# Reshaping a nanobody against a rubrerythrin-domain protein

The target, a rubrerythrin diiron-binding domain-containing protein from Eubacteriales: MDSKLIEKLQTYIKAELGDAALYRELAKMAPNEMQMNLLMDMAADEQSHADDFKIIYKDLTGEVYRPPIPPSNLNMPYTDILRDRVIDETGDFRKYMHDHQEYFADETLREAFFRAGIDENVHAVRLLNFINSPE

The starting nanobody: EVQLVESGGGLVQPGGSLRLSCAASGFTLSSYISSWVRQAPGKGLEWIGRIAVLGYTVYNPSLKSLVTISRDNSKNTLYLQMNSLRAEDTATYYCATRKRTLRPSDSPEYWGQGTTVTVSS

Modelled complex:
């Protein structure tokens, strides 16, 4: 049994909930309906990743992990926030795909890390598209 | 073929103690999430507690001081220790288990047939 995995799940749950909150705030700042709708979809994706990790955490430990949600940093222009998010999303894509490989023998971890990784890559591509079409 | 067989029930006097067993076959008990549940005559199901994959236990707060759930992995067996029994603890006691899944609302839960505990003076 790996206490490292338990700490990783806690970290990921908190991060995903924070990212969901951030994308909901960014949707309010979006310059058009298409970007707003896609950012809300991305918030829902982040929430679903947290939900998967919470299920795994509860099955392993018997306890529900319900951390405080980190505040969103919105003290810069919209497109600057998007640029920072591209870096984070591409890093998260790499991180989750490494976890997918590392935990491949565990069916639920394999599934959760794969889906989270794929979604983060989709998010990064969308964010780049928004940056290059700022209207 | 997941199977659970409870045993250890019977008649016990108030204030007594009893340990129930739940023998599992067809799967590795420690890789599933397992629970004890009871049903008093004419009443609904009452959740007693659960043991998680890593061995941590979670209890119904109203029963926490009276019960202990444990698991012996070498015997593939779940236990319920009950102390300071009262007439209100008279019930059929069941063990239940489920496989880990990201879709727990869709996954089957497996139940034993139950063992009856009667607390009577």
């Amino acid at each position: 049994m790996d206490s490292k995995l338990i700490e990783k799940l806690q970290t990921y749950i908190k991060a995903e909930l924070g990212d969901a909150a951030l994308y909901r705030e960014l949707a309010k700042m979006a310059p058009n309906e298409m970007q707003m709708n896609l950012l809300m979809d991305m918030a829902a994706d982040e929430q679903s990743h947290a939900d998967d990790f919470k299920i795994i955490y509860k099955d392993l430990t018997g306890e529900v992990y319900r951390p405080p949600i980190p505040p969103s940093n919105l003290n810069m222009p919209y497109t600057d926030i998007l640029r920072d998010r591209v870096i984070d999303e591409t890093g998260d894509f790499r991180k989750y795909m490494h976890d997918h490989q590392e935990y491949f023998a565990d069916e639920t971890l394999r599934e959760a890390f794969f889906r989270a990784g794929i979604d983060e890559n989709v998010h990064a591509v969308r964010l780049l598209n928004f940056i290059n079409s700022p209207e | 073929e997941v199977q659970l067989v409870e045993s250890g029930g019977g008649l016990v006097q108030p204030g007594g103690s009893l340990r129930l067993s739940c023998a599992a076959s067809g799967f590795t008990l420690s890789s599933y999430i397992s629970s004890w549940v009871r049903q008093a005559p004419g009443k609904g199901l009452e959740w007693i507690g659960r043991i998680a994959v890593l061995g941590y236990t979670v209890y119904n707060p109203s029963l926490k001081s009276l019960v202990t759930i444990s698991r012996d992995n070498s015997k593939n067996t779940l236990y319920l220790q009950m102390n300071s029994l009262r007439a209100e603890d008279t019930a059929t006691y069941y063990c239940a288990t489920r496989k880990r899944t990201l879709r727990p609302s869709d996954s089957p839960e497996y139940w034993g047939q139950g063992t009856t505990v009667t607390v009577s003076s």

The site on the target is mostly helical and rich in acidic side chains. It brings together I6, the stretch from D52 to E63, and the stretch from D106 to A112. The binder meets it with its three variable loops, CDR1, CDR2 and CDR3. Numbering is sequential along each chain and follows no antibody scheme.

All structures and binding effects here come from computation, not measurement. Each trial starts from the best design so far and is compared with it.

## CDR3 across the helices

Trial 1 changes L to N at position 102, in CDR3. The leucine rests against target D52, I56, T108, E111 and A112, spanning both stretches of the site. The predicted effect on binding is strongly negative. No reliable binding pose emerges, so new contacts are unknown. A polar amide is probably a poor partner for the nonpolar I56 and A112.

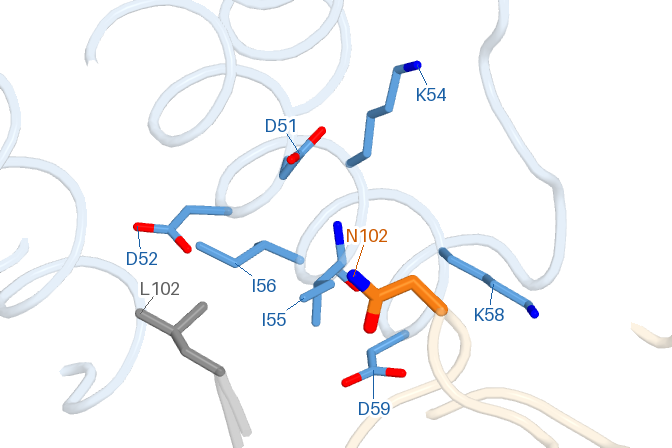
L to N at position 102, overlaid on the earlier pose, with the old side chain gray, the new one orange, and target D51, D52, K54, I55, I56, K58 and D59 blue. Dashes in these pictures mark polar contacts in a single prediction; a bond that most other predictions lack is treated as absent in the text.

Trial 2 changes L to F at position 102, replacing the same leucine on the same patch. This replacement is expected to weaken the complex greatly. Again the binder cannot be placed with confidence. Phenylalanine is hydrophobic too, which suggests that the patch also selects for size and shape.

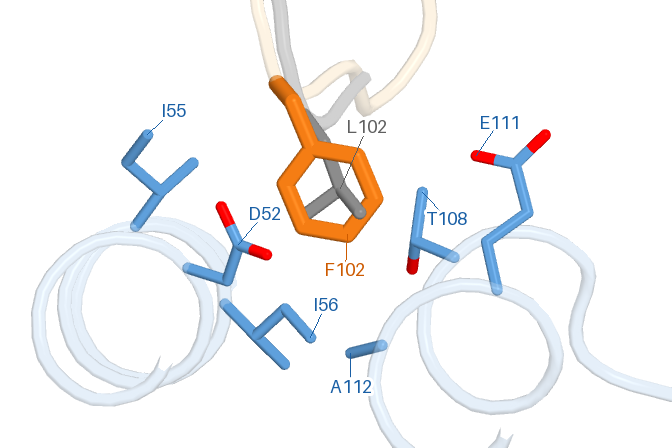
L to F at position 102, with target D52, I55, I56, T108, E111 and A112.

## CDR2 beside target T61

Trial 3 changes A to S at position 52, in CDR2, where the alanine touches target T61. With serine present, the binder's hold is predicted to loosen sharply. The pose is too uncertain to read, but the added hydroxyl may have to shed water without finding a hydrogen-bond partner.

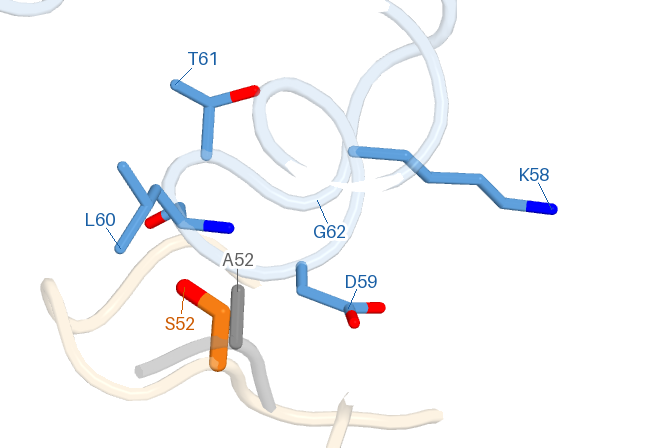
A to S at position 52, overlaid on the earlier pose, with target K58 through G62.

Trial 4 considers Y to V at position 56, where a CDR2 tyrosine also leans on target T61. Relative to the best design so far, predicted affinity is raised, and V56 is carried forward. Valine still touches T61, so the large ring appears unnecessary, though the contacts do not explain the gain.

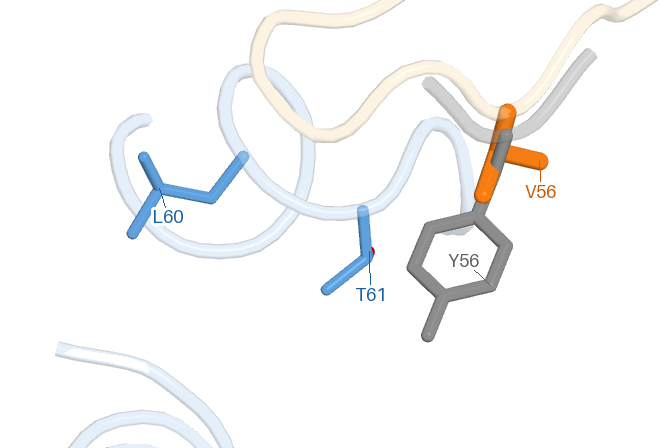
Y to V at position 56, with target L60 and T61.

## Around target D59 and its neighbors

Trial 5 combines A to S at position 52, V to F at position 56 and R to Y at position 100. A52 and V56 touch target T61, while R100, in CDR3, lies against target D59 and forms a salt bridge with target D106. The computed effect on binding is strongly negative. No dependable pose results. Serine alone was already costly, and the shares of the other replacements cannot be separated here.

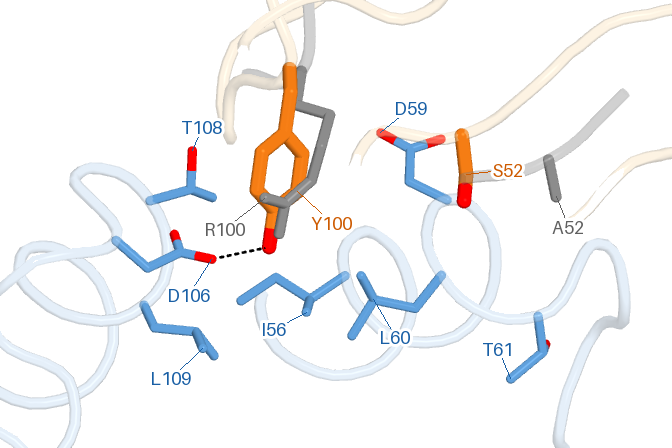
R to Y at position 100 and A to S at position 52, with target I56, D59, L60, T61, D106, T108 and L109.

Trial 6 changes R to H at position 98, a CDR3 arginine that forms a salt bridge with target D59. Note that histidine is expected to weaken the complex severely. Its contacts cannot be assigned. Being shorter and mostly uncharged at neutral pH, it probably cannot sustain the charge pair.

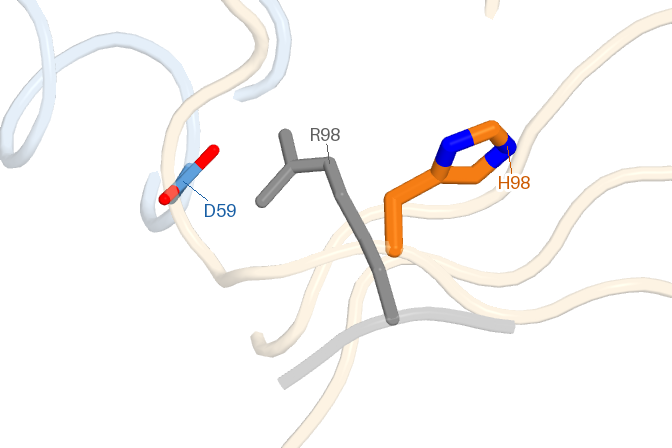
R to H at position 98, overlaid on the earlier pose, with target D59.

Trial 7 changes I to K at position 33, in CDR1, where the isoleucine sits against target D59. Provided lysine is present, the modelled hold loosens. K33 keeps that contact and adds a salt bridge to D59. Binder R100 also pairs with D59, and L102 reaches target I55, but R98 loses its bridge. The positive side chains may be competing for one carboxylate, so a new salt bridge need not be a net gain.

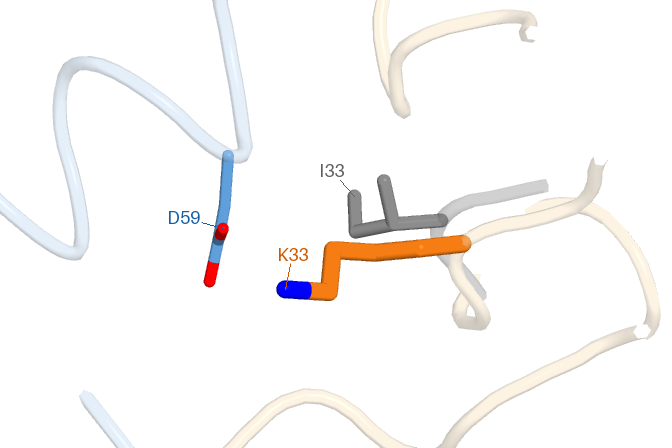
I to K at position 33, with target D59.

Trial 8 considers A to H at position 52, the alanine against target T61. Predicted affinity falls far below that of the best design so far. No clear pose is found, and a ring plausibly overfills a space suited to a methyl group.

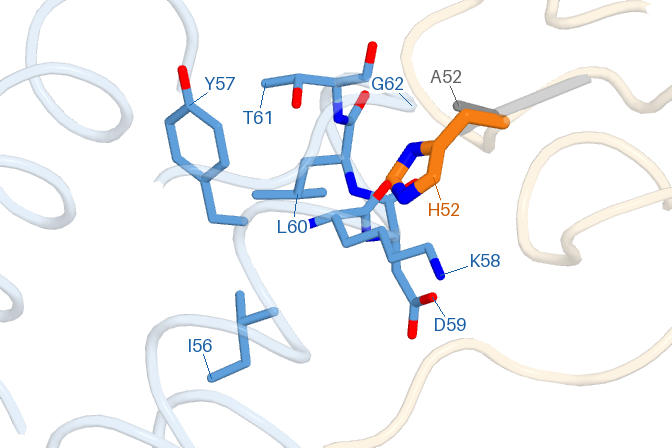
A to H at position 52, overlaid on the earlier pose, with target I56 through G62.

## CDR3 at target D106

Trial 9 changes R to K at position 100, the arginine that touches target D59 and pairs with target D106. The effect on predicted binding is strongly negative. The binder's placement becomes uncertain even though the charge is kept. Arginine's longer reach or its broad, hydrogen-bonding guanidinium group may be what matters.

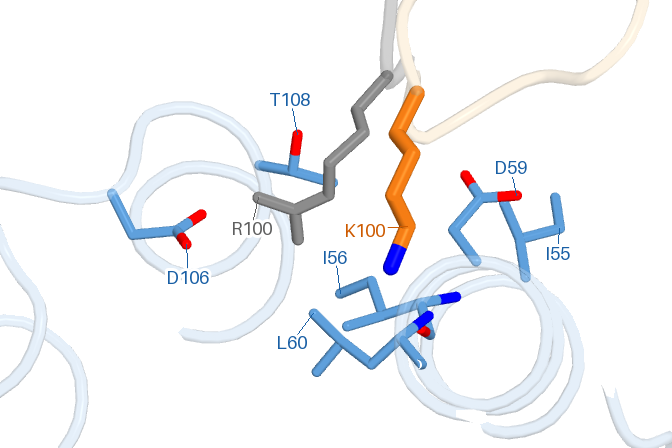
R to K at position 100, overlaid on the earlier pose, with target I55, I56, D59, L60, D106 and T108.

Trial 10 changes R to Y at position 100 alone, starting from the same contacts with target D59 and D106. This replacement is expected to weaken the complex greatly. Tyrosine touches target I56, D59, L60, D106 and T108 and hydrogen-bonds to D106, while binder T101 gains a backbone hydrogen bond to target D59. Broader contact apparently cannot make up for arginine's salt bridge.

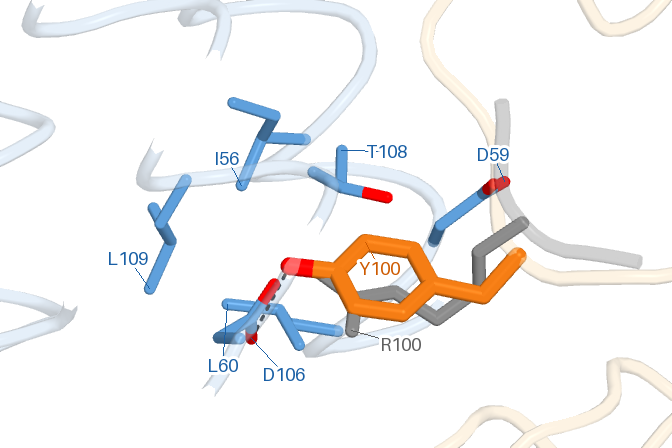
R to Y at position 100, with target I56, D59, L60, D106, T108 and L109.

## CDR2 where the helix becomes a loop

Trial 11 changes V to K at position 56, where valine touches target T61. With lysine present, the binder's hold is predicted to tighten, and K56 is carried forward. It keeps the T61 contact and forms a salt bridge with target E63. Its long chain likely preserves the packing while delivering a positive charge to an acid that valine cannot pair with.

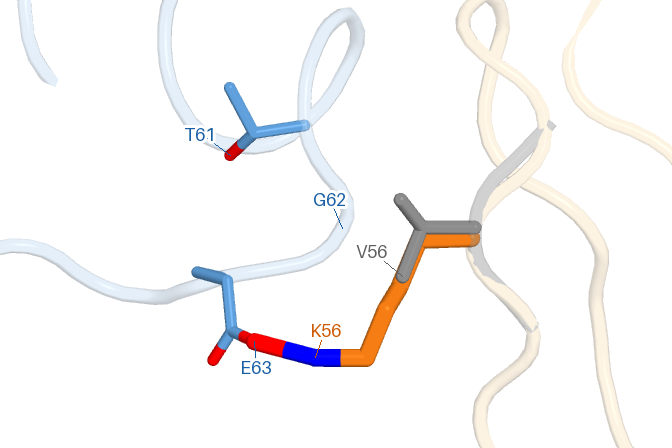
V to K at position 56, with target T61, G62 and E63.

Trial 12 considers A to I at position 52, again the alanine on target T61. Relative to the best design so far, computed affinity is greatly lowered. Isoleucine touches target D59 through G62, binder L102 reaches target I55, and binder R50 no longer sits near the like charge of target K58. These changes look helpful and do not explain the loss. Taken with serine and histidine, the result suggests that this position needs to be both small and nonpolar.

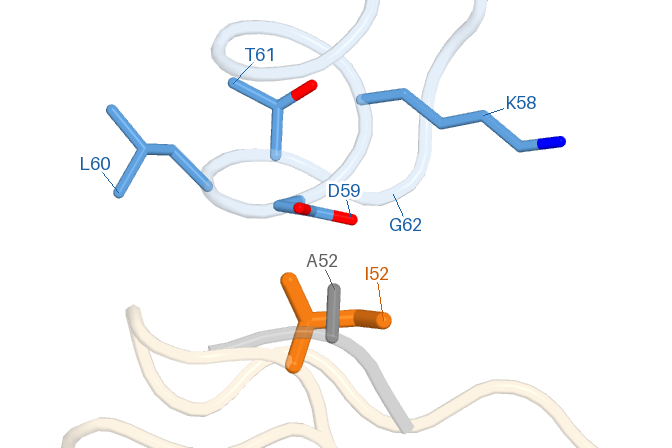
A to I at position 52, with target K58 through G62.

## Along CDR3 and CDR2

Trial 13 changes T to R at position 101, a CDR3 threonine that only grazes target I55, D59 and T108. The predicted effect on binding is negative. R101 forms a salt bridge with target E107, while binder R103 loses one with target E111. The bulky arginine may unsettle the loop while merely trading charge pairs.

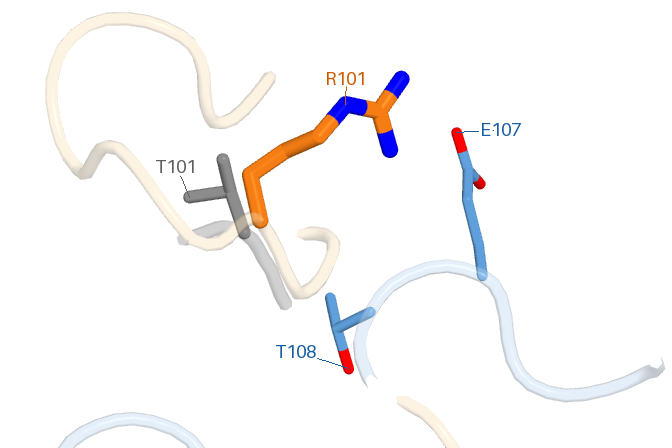
T to R at position 101, with target E107 and T108.

Trial 14 combines V to I at position 53, V to N at position 58 and S to A at position 107. In CDR2, V53 lies against target D59 and L60, with a backbone-to-backbone hydrogen bond to D59, and V58 touches target G62. Binder S107, in CDR3, has no lasting target contact. Together the replacements are expected to strengthen the complex, and all three are carried forward.

I53 keeps valine's contacts, N58 only brushes G62, and A107 still has no steady partner on the target. The bridge from binder R103 to target E111 is lost here too, so it seems dispensable. Isoleucine may fill its space better, but no single replacement can be credited.

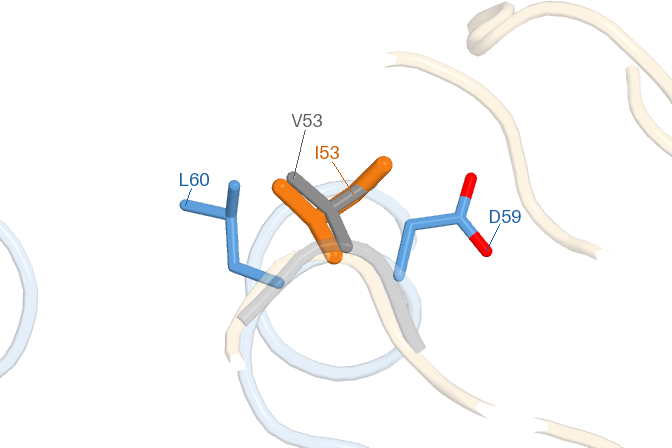
V to I at position 53, with target D59 and L60.

Trial 15 changes D to L at position 106 of the binder, a CDR3 residue with no persistent target contact. With leucine present, the predicted hold stays about the same, and the replacement is not kept. L106 does not engage the target either, which probably explains the neutral result, although binder L54 gains contact with target M1.

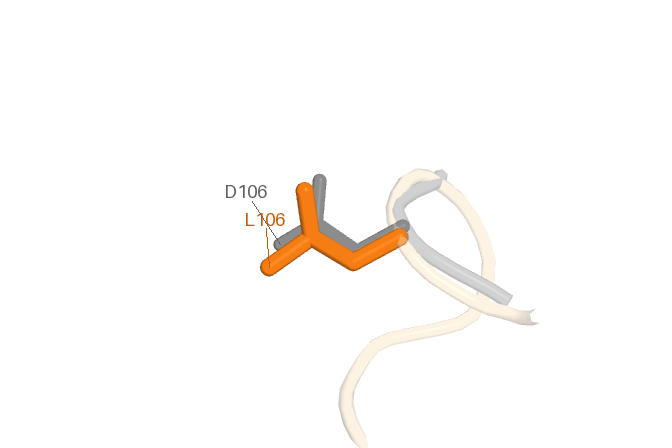
D to L at binder position 106, with no target residue near enough to draw.

## The whole interface

The best design overall comes from trial 14. It carries I53, K56, N58 and A107, has a confidently modelled interface, and is predicted to bind far better than the starting nanobody.

Its sequence: EVQLVESGGGLVQPGGSLRLSCAASGFTLSSYISSWVRQAPGKGLEWIGRIAILGKTNYNPSLKSLVTISRDNSKNTLYLQMNSLRAEDTATYYCATRKRTLRPSDAPEYWGQGTTVTVSS

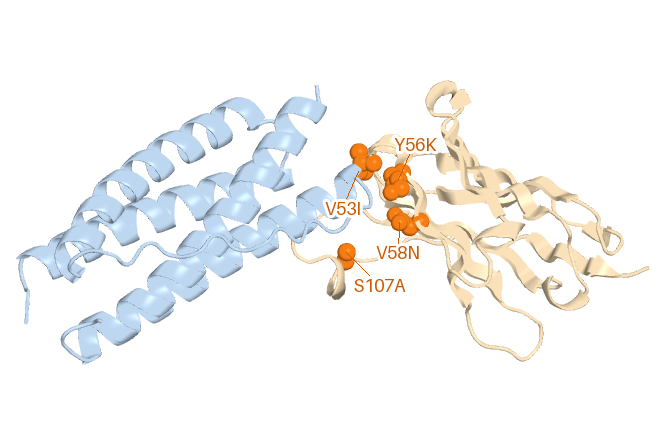
The final complex, with the target pale blue, the binder pale orange, and side chains that differ from the start as orange spheres.

The predictions favor a binder that meets this target's acids with well-placed positive charges: R98 for D59, R100 for D106 and K56 for E63. Binder K99, never varied, also pairs with target E107 in the final model.

They also favor closely fitted nonpolar side chains: leucine at 102 against target I56, T108 and A112, alanine at 52 against T61, and isoleucine at 33 against D59. Binder I53 and L54 add packing and backbone hydrogen bonds at target D59 and L60, though neither was tested alone.

The predictions argue against an amide or aromatic ring at 102, anything larger or more polar than alanine at 52, and giving up arginine at 98 or 100. Extra positive charge is disfavored at 33 and 101, where it comes at the expense of an existing salt bridge, and favored at 56, where it adds a new partner.